Side-chain changes in a minibinder directed at a Corynebacterium Abi family protein

The site on this Corynebacterium Abi family protein poses a problem of mixed chemistry. Its helices and loops set tyrosine rings among amides, hydroxyls and charges of both signs, so a binder has to cover nonpolar surface without stranding polar groups away from water.

Target sequence: MACRDRSGAFKCDTTMGAMTPQSATQRQLIEWFSAPRMKRFLDHPDPAALYLWNTRVSKAFLEDIQHAEVLLRNHIDTALSAKYGPEWFDSPKIPFTSQSKKAITKAQRRTNFNKNRNTGKVIAELNFDFWRYLLTTTYQTTIWPCLHSTFSSRVSRKDFEAQVQIIYTFRNRAAHHEPIIRDCRGMEEKELDNISTALHKVCSWISPEAASWILEQSRVRMLRSQRP

Starting minibinder: MSDNDDANRDYLAMLDAIEADPSTADADLDIALFFAGLDDDDDPDNAELIALLRTARAEARADPAGMPSRRSIRRLRRFLRRR

Predicted structure:
């Protein structure tokens, strides 16, 4: 401010005004994280606060998604183990696509399954991508009926997959560090509400008790109320 | 039938599903990219598949209906049938 009023060409370049704490912080954020990444944040009165909030809300969702992913994975494993045995991923009775077989083989190799037949390690090594794929139309007659028979409440495969897809898509965007901020606040809030709704629906169909526990542990609502 | 022929059928079936209901296209293409990443990084045909899938996913994300362009779907089908 004072430098801005009295800037000579050299002094400030002058400017101490260019050197105000706010100005330097914004310049540093662009330097550290690039102008393209910071673009959505720079029109805000406090770009650093909004950038940090975006990261914190994104991470809070990933905490909830991790719980939902583990719940879903373990539920699928339990249902398939009951019908096909604990090594269901090797069962010839499930017509796995070559894509699913590749993922299973890689998980078995990474866990040294041939020498140490620990099924739990194989299950834990399989990514959310693998588990979500089992919910598609590809497995609607072979896996879905077995899985759904053990849900706490009834839902169609299409409706269940649609909610899991919302979770999965956001998880992948968050993993690529895509901002949750939107130009329109209403759109931003609706998208975040959709993710929270999908998490609660998916978990509630499997276990209402688990869904309630995850909601109670979630940081999402508190952090969203603190948007700068 | 070779393992590549089976995998190509899986990808083609995914493209059929996307055209029938594009609301799942972004997630289906993310799954396809995961599976393509399980294959050899040194295979130039696999690198081309990954590039085509990334293009289709970007188009699906930009489209209000979630649909990749017809050109990208045709390029993927042609590539998969040739591969």
């Amino acid at each position: 401010m004072a430098c801005r009023d009295r800037s000579g060409a050299f002094k400030c370049d002058t400017t101490m005004g260019a050197m105000t704490p706010q100005s330097a912080t914004q310049r540093q954020l662009i330097e550290w994280f690039s102008a393209p990444r910071m673009k959505r944040f720079l029109d805000h009165p406090d770009p650093a606060a909004l950038y940090l909030w975006n990261t914190r809300v994104s991470k809070a969702f990933l905490e909830d998604i991790q719980h939902a992913e583990v719940l879903l994975r373990n539920h699928i494993d339990t249902a398939l183990s009951a019908k096909y045995g604990p090594e269901w991923f090797d069962s010839p009775k499930i017509p796995f696509t070559s894509q699913s077989k590749k993922a299973i083989t890689k998980a078995q190799r990474r866990t040294n399954f041939n020498k140490n037949r620990n099924t739990g390690k194989v299950i834990a090594e399989l990514n959310f991508d693998f588990w979500r794929y089992l919910l598609t139309t590809t497995y609607q007659t072979t896996i879905w009926p077995c899985l759904h028979s053990t849900f706490s409440s009834r839902v169609s495969r299409k409706d269940f997959e649609a909610q899991v897809q919302i979770i999965y898509t956001f998880r992948n965007r968050a993993a690529h560090h895509e901002p949750i901020i939107r130009d329109c606040r209403g759109m931003e809030e609706k998208e975040l509400d959709n993710i929270s709704t999908a998490l609660h629906k998916v978990c509630s169909w499997i276990s209402p008790e688990a869904a309630s526990w995850i909601l109670e542990q979630s940081r999402v609502r508190m952090l969203r109320s603190q948007r700068p | 039938m070779s393992d590549n022929d089976d995998a190509n059928r899986d990808y083609l079936a995914m493209l059929d599903a996307i055209e029938a209901d594009p609301s799942t296209a972004d997630a289906d293409l993310d799954i396809a990219l995961f599976f393509a990443g399980l294959d050899d990084d040194d295979d130039p045909d696999n690198a081309e598949l990954i590039a085509l899938l990334r293009t289709a996913r970007a188009e699906a994300r930009a489209d209000p209906a979630g649909m990749p362009s017809r050109r990208s779907i045709r390029r993927l089908r042609r590539f998969l049938r040739r591969r």

All complexes described here are modeled, and the binding outcomes drawn from them are predictions, not measurements. The 83-residue binder initially meets the target mainly through its first two helices. Each round alters the best design so far, called the parent, and is judged against it.

In round 1, once p.Phe35Ile is introduced, the binder is predicted to become much weaker. In the parent, Phe35 on helix 2 rests against target Gln99 and Tyr133, whereas the variant cannot be placed reliably on the target. A shorter, β-branched side chain probably cannot replace the broad face of the ring. Phe35 stays.

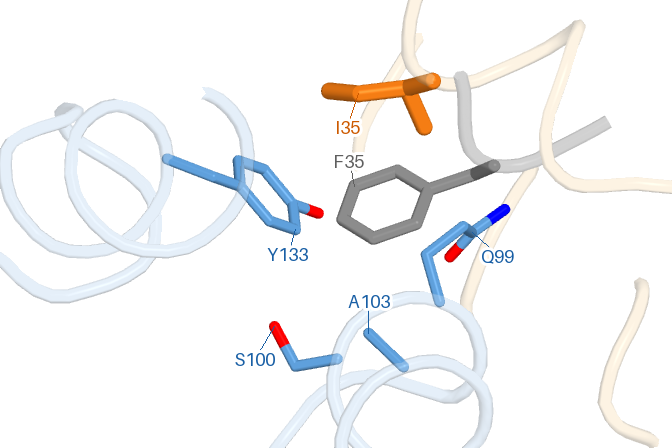
Binder change p.Phe35Ile, with the old side chain in gray, the new one in orange, and target Gln99, Ser100, Ala103 and Tyr133 in blue. The close-ups each come from a single predicted structure, whose polar contacts are dashed; a bond that most other predictions lack is treated as absent in the text.

With p.Asp28Pro/p.Phe35His in round 2, the binder is expected to grip more loosely than the parent. The pair removes the carboxylate that pairs with target Arg132 and puts a smaller, more polar ring at position 35, and no dependable binding geometry emerges. Proline may also strain helix 2, but the effects cannot be separated. Neither change is kept.

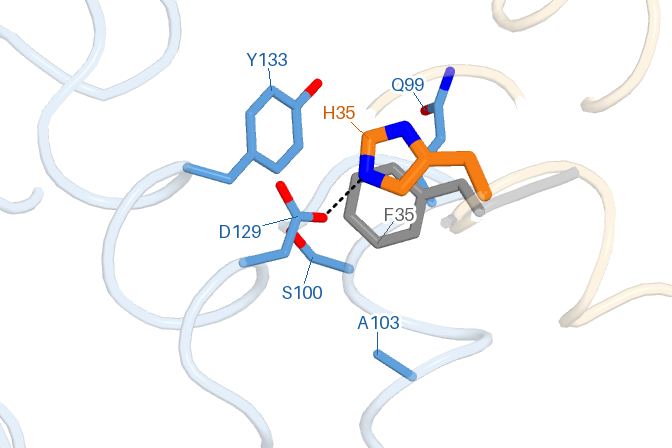
Binder change p.Phe35His beside target Gln99, Asp129 and Tyr133.

The computed call for p.Ala27Asp/p.Asp39Phe in round 3 is a large loss. In the parent, Ala27 on helix 2 lies against target Gln165, and loop residue Asp39 forms a salt bridge with target Lys102. The variant has no well-defined position on the target. Crowding a charge into the alanine's space or giving up the ion pair could each be responsible, and both changes are dropped.

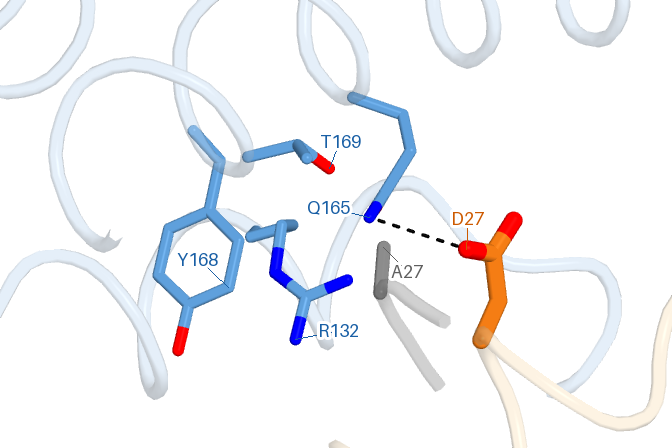
Binder change p.Ala27Asp with target Arg132, Gln165, Tyr168 and Thr169.

As a result of p.Ser23Thr in round 4, predicted affinity is neither gained nor lost. Ser23 on helix 2 only grazes target Gln165, and threonine makes no lasting contact, so its extra methyl group appears to have little to act on. The parent stands.

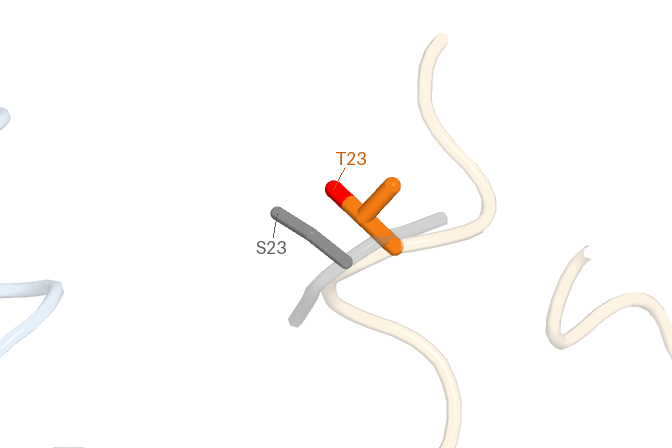
Binder change p.Ser23Thr, with no target residue near enough to be drawn.

After p.Phe34Tyr in round 5, modeled affinity is essentially unchanged. Either ring on helix 2 lies against target Asn127 and Asp129, and the added hydroxyl finds no evident partner. The parent keeps Phe34.

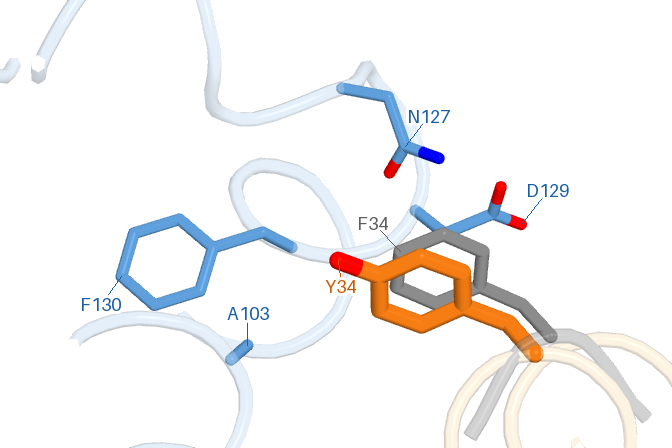
Binder change p.Phe34Tyr with target Ala103, Asn127, Asp129 and Phe130.

When p.Ile31Leu goes ahead in round 6, the parent is predicted to be outperformed. Ile31 on helix 2 sits against target Arg132 and Tyr133. Leu31 still meets Tyr133, contacts target Asp129 in place of Arg132, and adds a backbone hydrogen bond with target Tyr168. Moving the branch point outward may fit this surface better, and leucine generally suits a helix. Although binder Asp10 loses a hydrogen bond to target Ser98, Leu31 is carried forward.

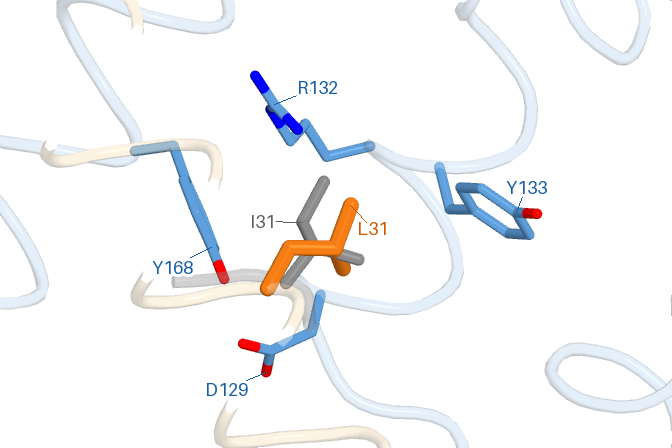
Binder change p.Ile31Leu among target Asp129, Arg132, Tyr133 and Tyr168.

Once p.Asp26Glu is introduced in round 7, the modeled binder becomes tighter. Both acids, on helix 2, touch target Thr169 and form a salt bridge with target Arg173, so the local contacts do not explain the gain. The extra methylene may ease the ion pair's geometry, and elsewhere binder Tyr11 gains a hydrogen bond to target Gln99. Glu26 joins the parent.

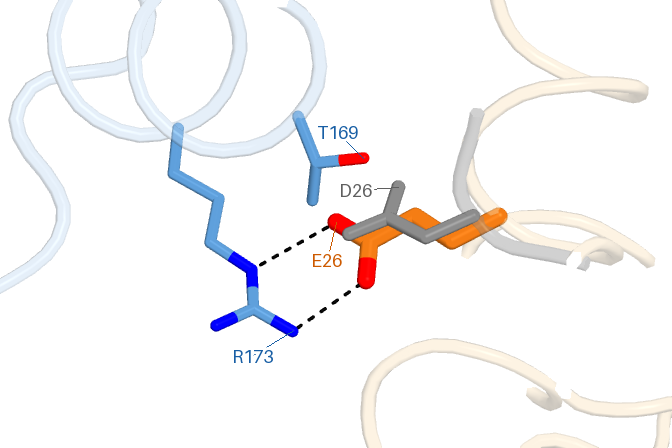
Binder change p.Asp26Glu beside target Thr169 and Arg173.

Once p.Asp10Glu/p.Phe34Tyr is made in round 8, the binder is expected to grip more tightly than the parent. Asp10 on helix 1 by now only brushes the target. Glu10 lies against target Thr97 and hydrogen-bonds to Ser98 and to the backbone of Ser98 and Gln99. Tyr34 keeps the phenylalanine's contacts, and binder Leu38 gains contact with target Lys106. Since p.Phe34Tyr alone is neutral in an earlier parent, the gain probably comes from the longer acid reaching the start of a target helix, where free backbone amides welcome a carboxylate. Both changes are kept.

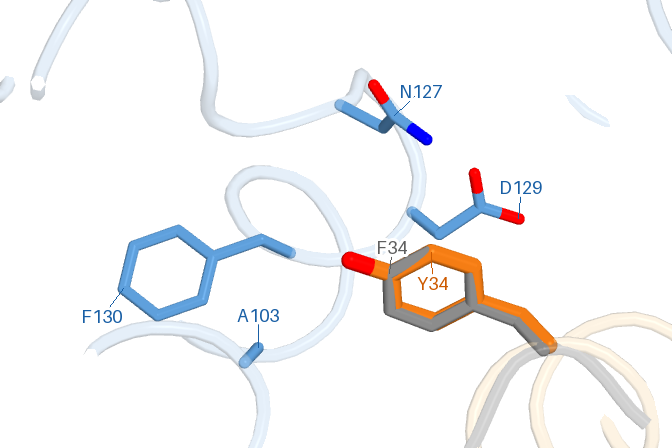
Binder change p.Phe34Tyr near target Asn127, Asp129 and Phe130.

The computed call for p.Glu10Arg in round 9 is a large loss. The parent's glutamate bonds to target Ser98 and Gln99, while the variant settles into no reliable arrangement. Arginine is positive and donates hydrogen bonds, which likely makes it a poor partner for backbone amides. Glu10 stays.

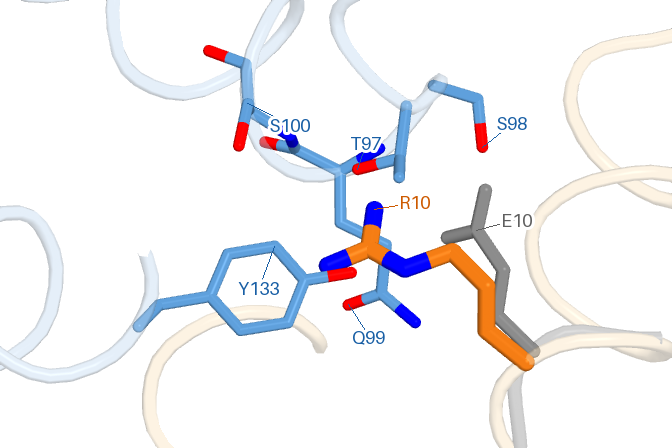
Binder change p.Glu10Arg, laid onto the parent's pose, with target Thr97, Ser98, Gln99 and Ser100.

As a result of p.Leu38Asp in round 10, much predicted affinity is lost. Leu38 at the end of helix 2 covers target Lys102, Ala103 and Lys106. Aspartate retains the packing and backbone hydrogen bond with Lys106 and adds a salt bridge to it, but leaves the other two. The ion pair apparently cannot repay the lost nonpolar contact with the alanine and lysine stem. Leu38 is retained.

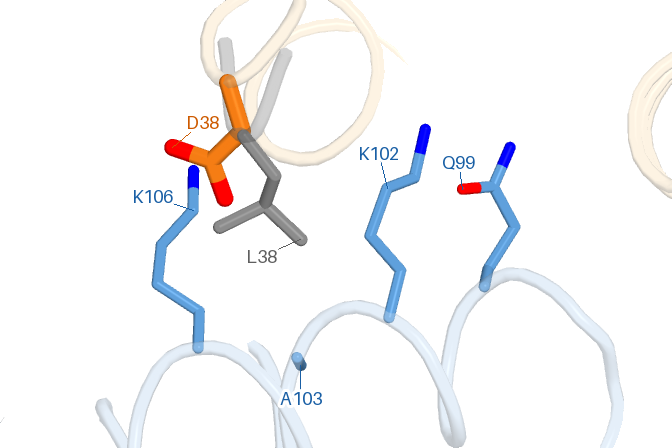
Binder change p.Leu38Asp with target Lys102, Ala103 and Lys106.

After p.Ala27Gln in round 11, modeled affinity is reduced. Ala27 now fits against target Gln165 and Tyr168. Glutamine keeps Tyr168 and hydrogen-bonds to target Thr169, but both it and binder Thr24 lose contact with Gln165, and binder Glu26 comes off Thr169. The larger side chain may prop this end of helix 2 away from the target. Ala27 stays.

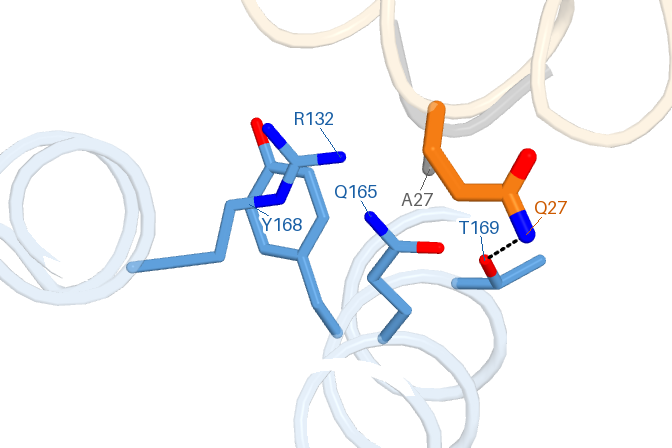
Binder change p.Ala27Gln among target Arg132, Gln165, Tyr168 and Thr169.

When p.Glu10Gln/p.Phe35Tyr goes ahead in round 12, the parent is predicted to be much the better binder. The binder shifts, with position 10 leaving target Thr97 to Gln99 and position 35 leaving target Gln99 and Tyr133. Binder Leu31 and Leu38 also lose their backbone hydrogen bonds to the target. Removing the charge or forcing a hydroxyl into the ring's site could each contribute, and neither change is kept.

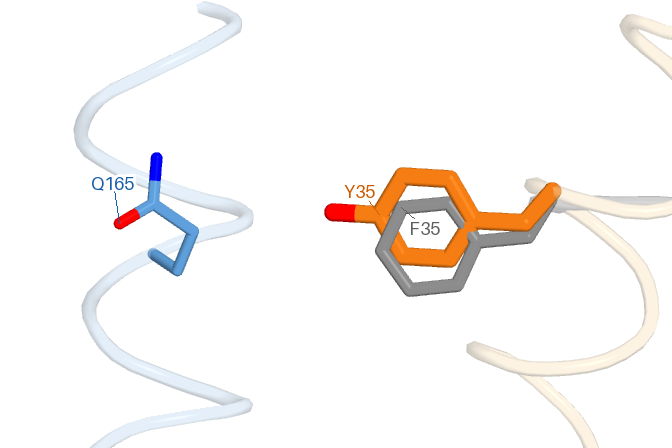
Binder change p.Phe35Tyr, with the parent laid onto the new pose and target Gln165 drawn.

Once p.Asp3Ser/p.Asp30Lys is introduced in round 13, the modeled binder becomes weaker. Position 3 on helix 1 gives up only a glancing touch with target Ser98. On helix 2, Lys30 still lies against target Tyr168 and Asn172 but trades a hydrogen bond with Asn172 for a salt bridge with target Asp129. Binder Tyr34 gains contact with target Ala103, while binder Glu26 leaves target Thr169 and binder Leu31 loses its bond to Tyr168. These disturbances may outweigh the new ion pair, although neither change is tested alone. Both are dropped.

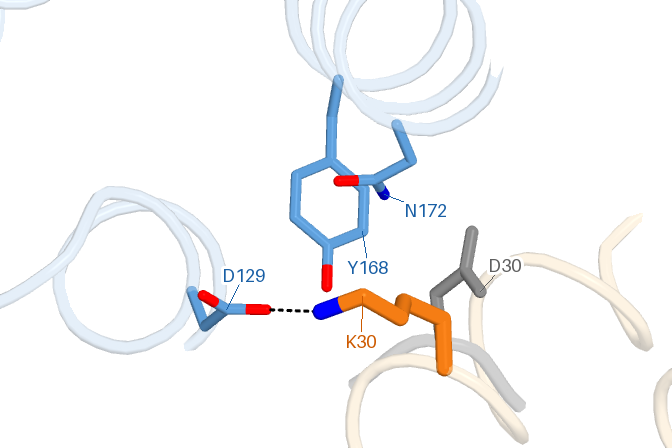
Binder change p.Asp30Lys beside target Asp129, Tyr168 and Asn172.

With p.Asp5Ser/p.Phe79Leu in round 14, the binder is expected to grip about as tightly as the parent. These positions, on helices 1 and 4, make no persistent target contact before or after, and the parent stands.

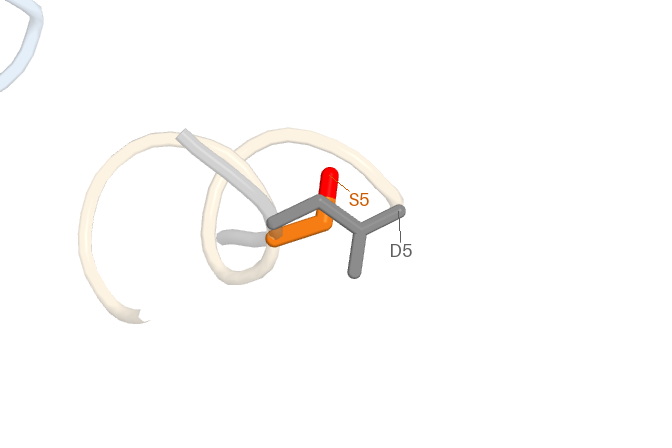
Binder change p.Asp5Ser, with no target residue close enough to be drawn.

The computed call for p.Asn8Ala in round 15 is no appreciable difference. Neither side chain at this helix 1 position engages the target steadily, which probably explains the indifference. Asn8 remains.

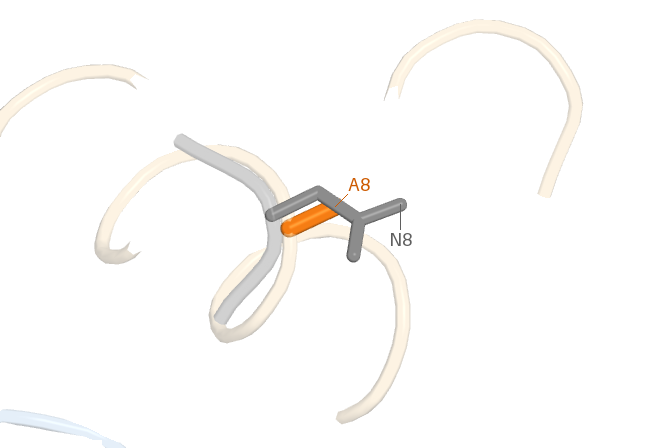
Binder change p.Asn8Ala, with no target residue within drawing range.

As a result of p.Glu26Asp/p.Leu31Arg in round 16, predicted affinity falls sharply. Asp26 loses the salt bridge to target Arg173 and scarcely reaches target Thr169. Arg31 keeps target Tyr133 but loses Asp129 and Tyr168, and brings its positive charge close to target Arg132. Binder Ala27 and Asp30 find new hydrogen bonds, yet Asp30 nears the like-charged target Asp129 and binder Asp28 loses its salt bridge to Arg132. Because Asp26 reaches Arg173 in earlier designs, the arginine plausibly drives this rearrangement, though both changes may cost affinity. Neither is kept.

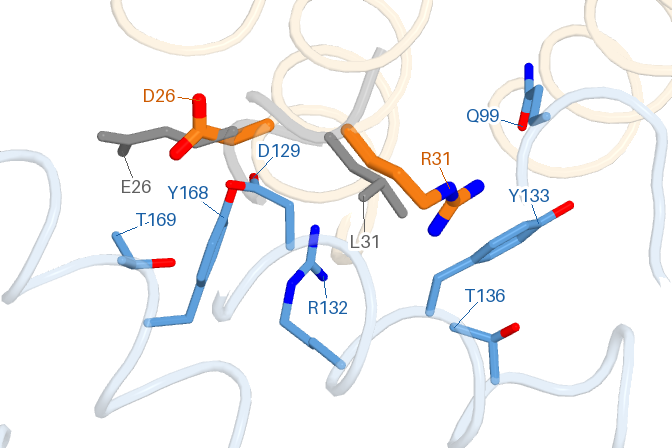
Binder changes p.Glu26Asp/p.Leu31Arg with target Asp129, Arg132, Tyr133, Tyr168 and Thr169.

After p.Asp40Gly in round 17, modeled affinity is about the same. This binder loop position holds no lasting target contact as either residue, and the parent is retained.

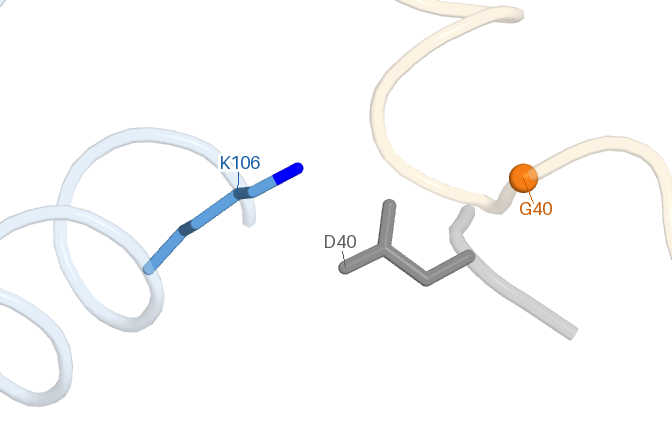
Binder change p.Asp40Gly near target Lys106.

The best design overall is that of round 8, which carries p.Asp10Glu/p.Asp26Glu/p.Ile31Leu/p.Phe34Tyr. It is predicted to bind far better than the starting design, and its interface is modeled with confidence.

Final minibinder: MSDNDDANREYLAMLDAIEADPSTAEADLDLALYFAGLDDDDDPDNAELIALLRTARAEARADPAGMPSRRSIRRLRRFLRRR

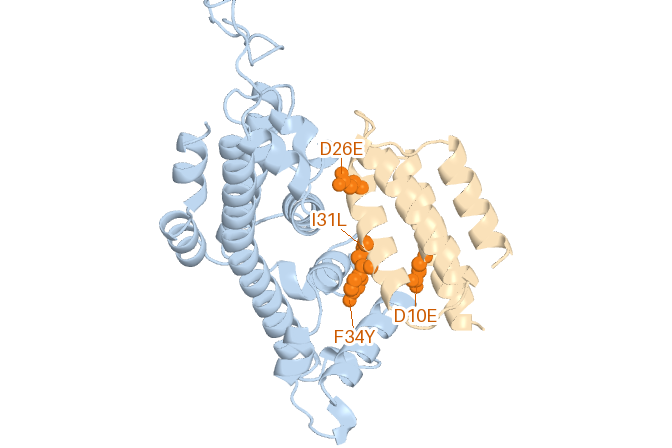
The whole final complex, with the target in pale blue, the binder in pale orange, and side chains that differ from the start as orange spheres.

Against this target, the predictions favor a nonpolar stripe along binder helix 2: Leu31 against target Asp129 and Tyr133, Phe35 against target Gln99 and Tyr133, and Leu38 across target Lys102, Ala103 and Lys106. Binder position 27 does best with a small alanine, while position 34 accepts phenylalanine or tyrosine. Around this stripe they favor acids with enough reach, namely Glu10 at the backbone of target Ser98 and Gln99, and Glu26 at target Arg173. Binder Asp28, Asp30 and Asp39 pair with target Arg132, Asn172 and Lys102, respectively, and seem worth keeping, though none is changed alone. The predictions disfavor charge in the stripe, replacement of the Phe35 ring, bulk at position 27 and a positive residue at position 10. A new salt bridge or hydrogen bond brings no predicted benefit here when existing packing is lost with it.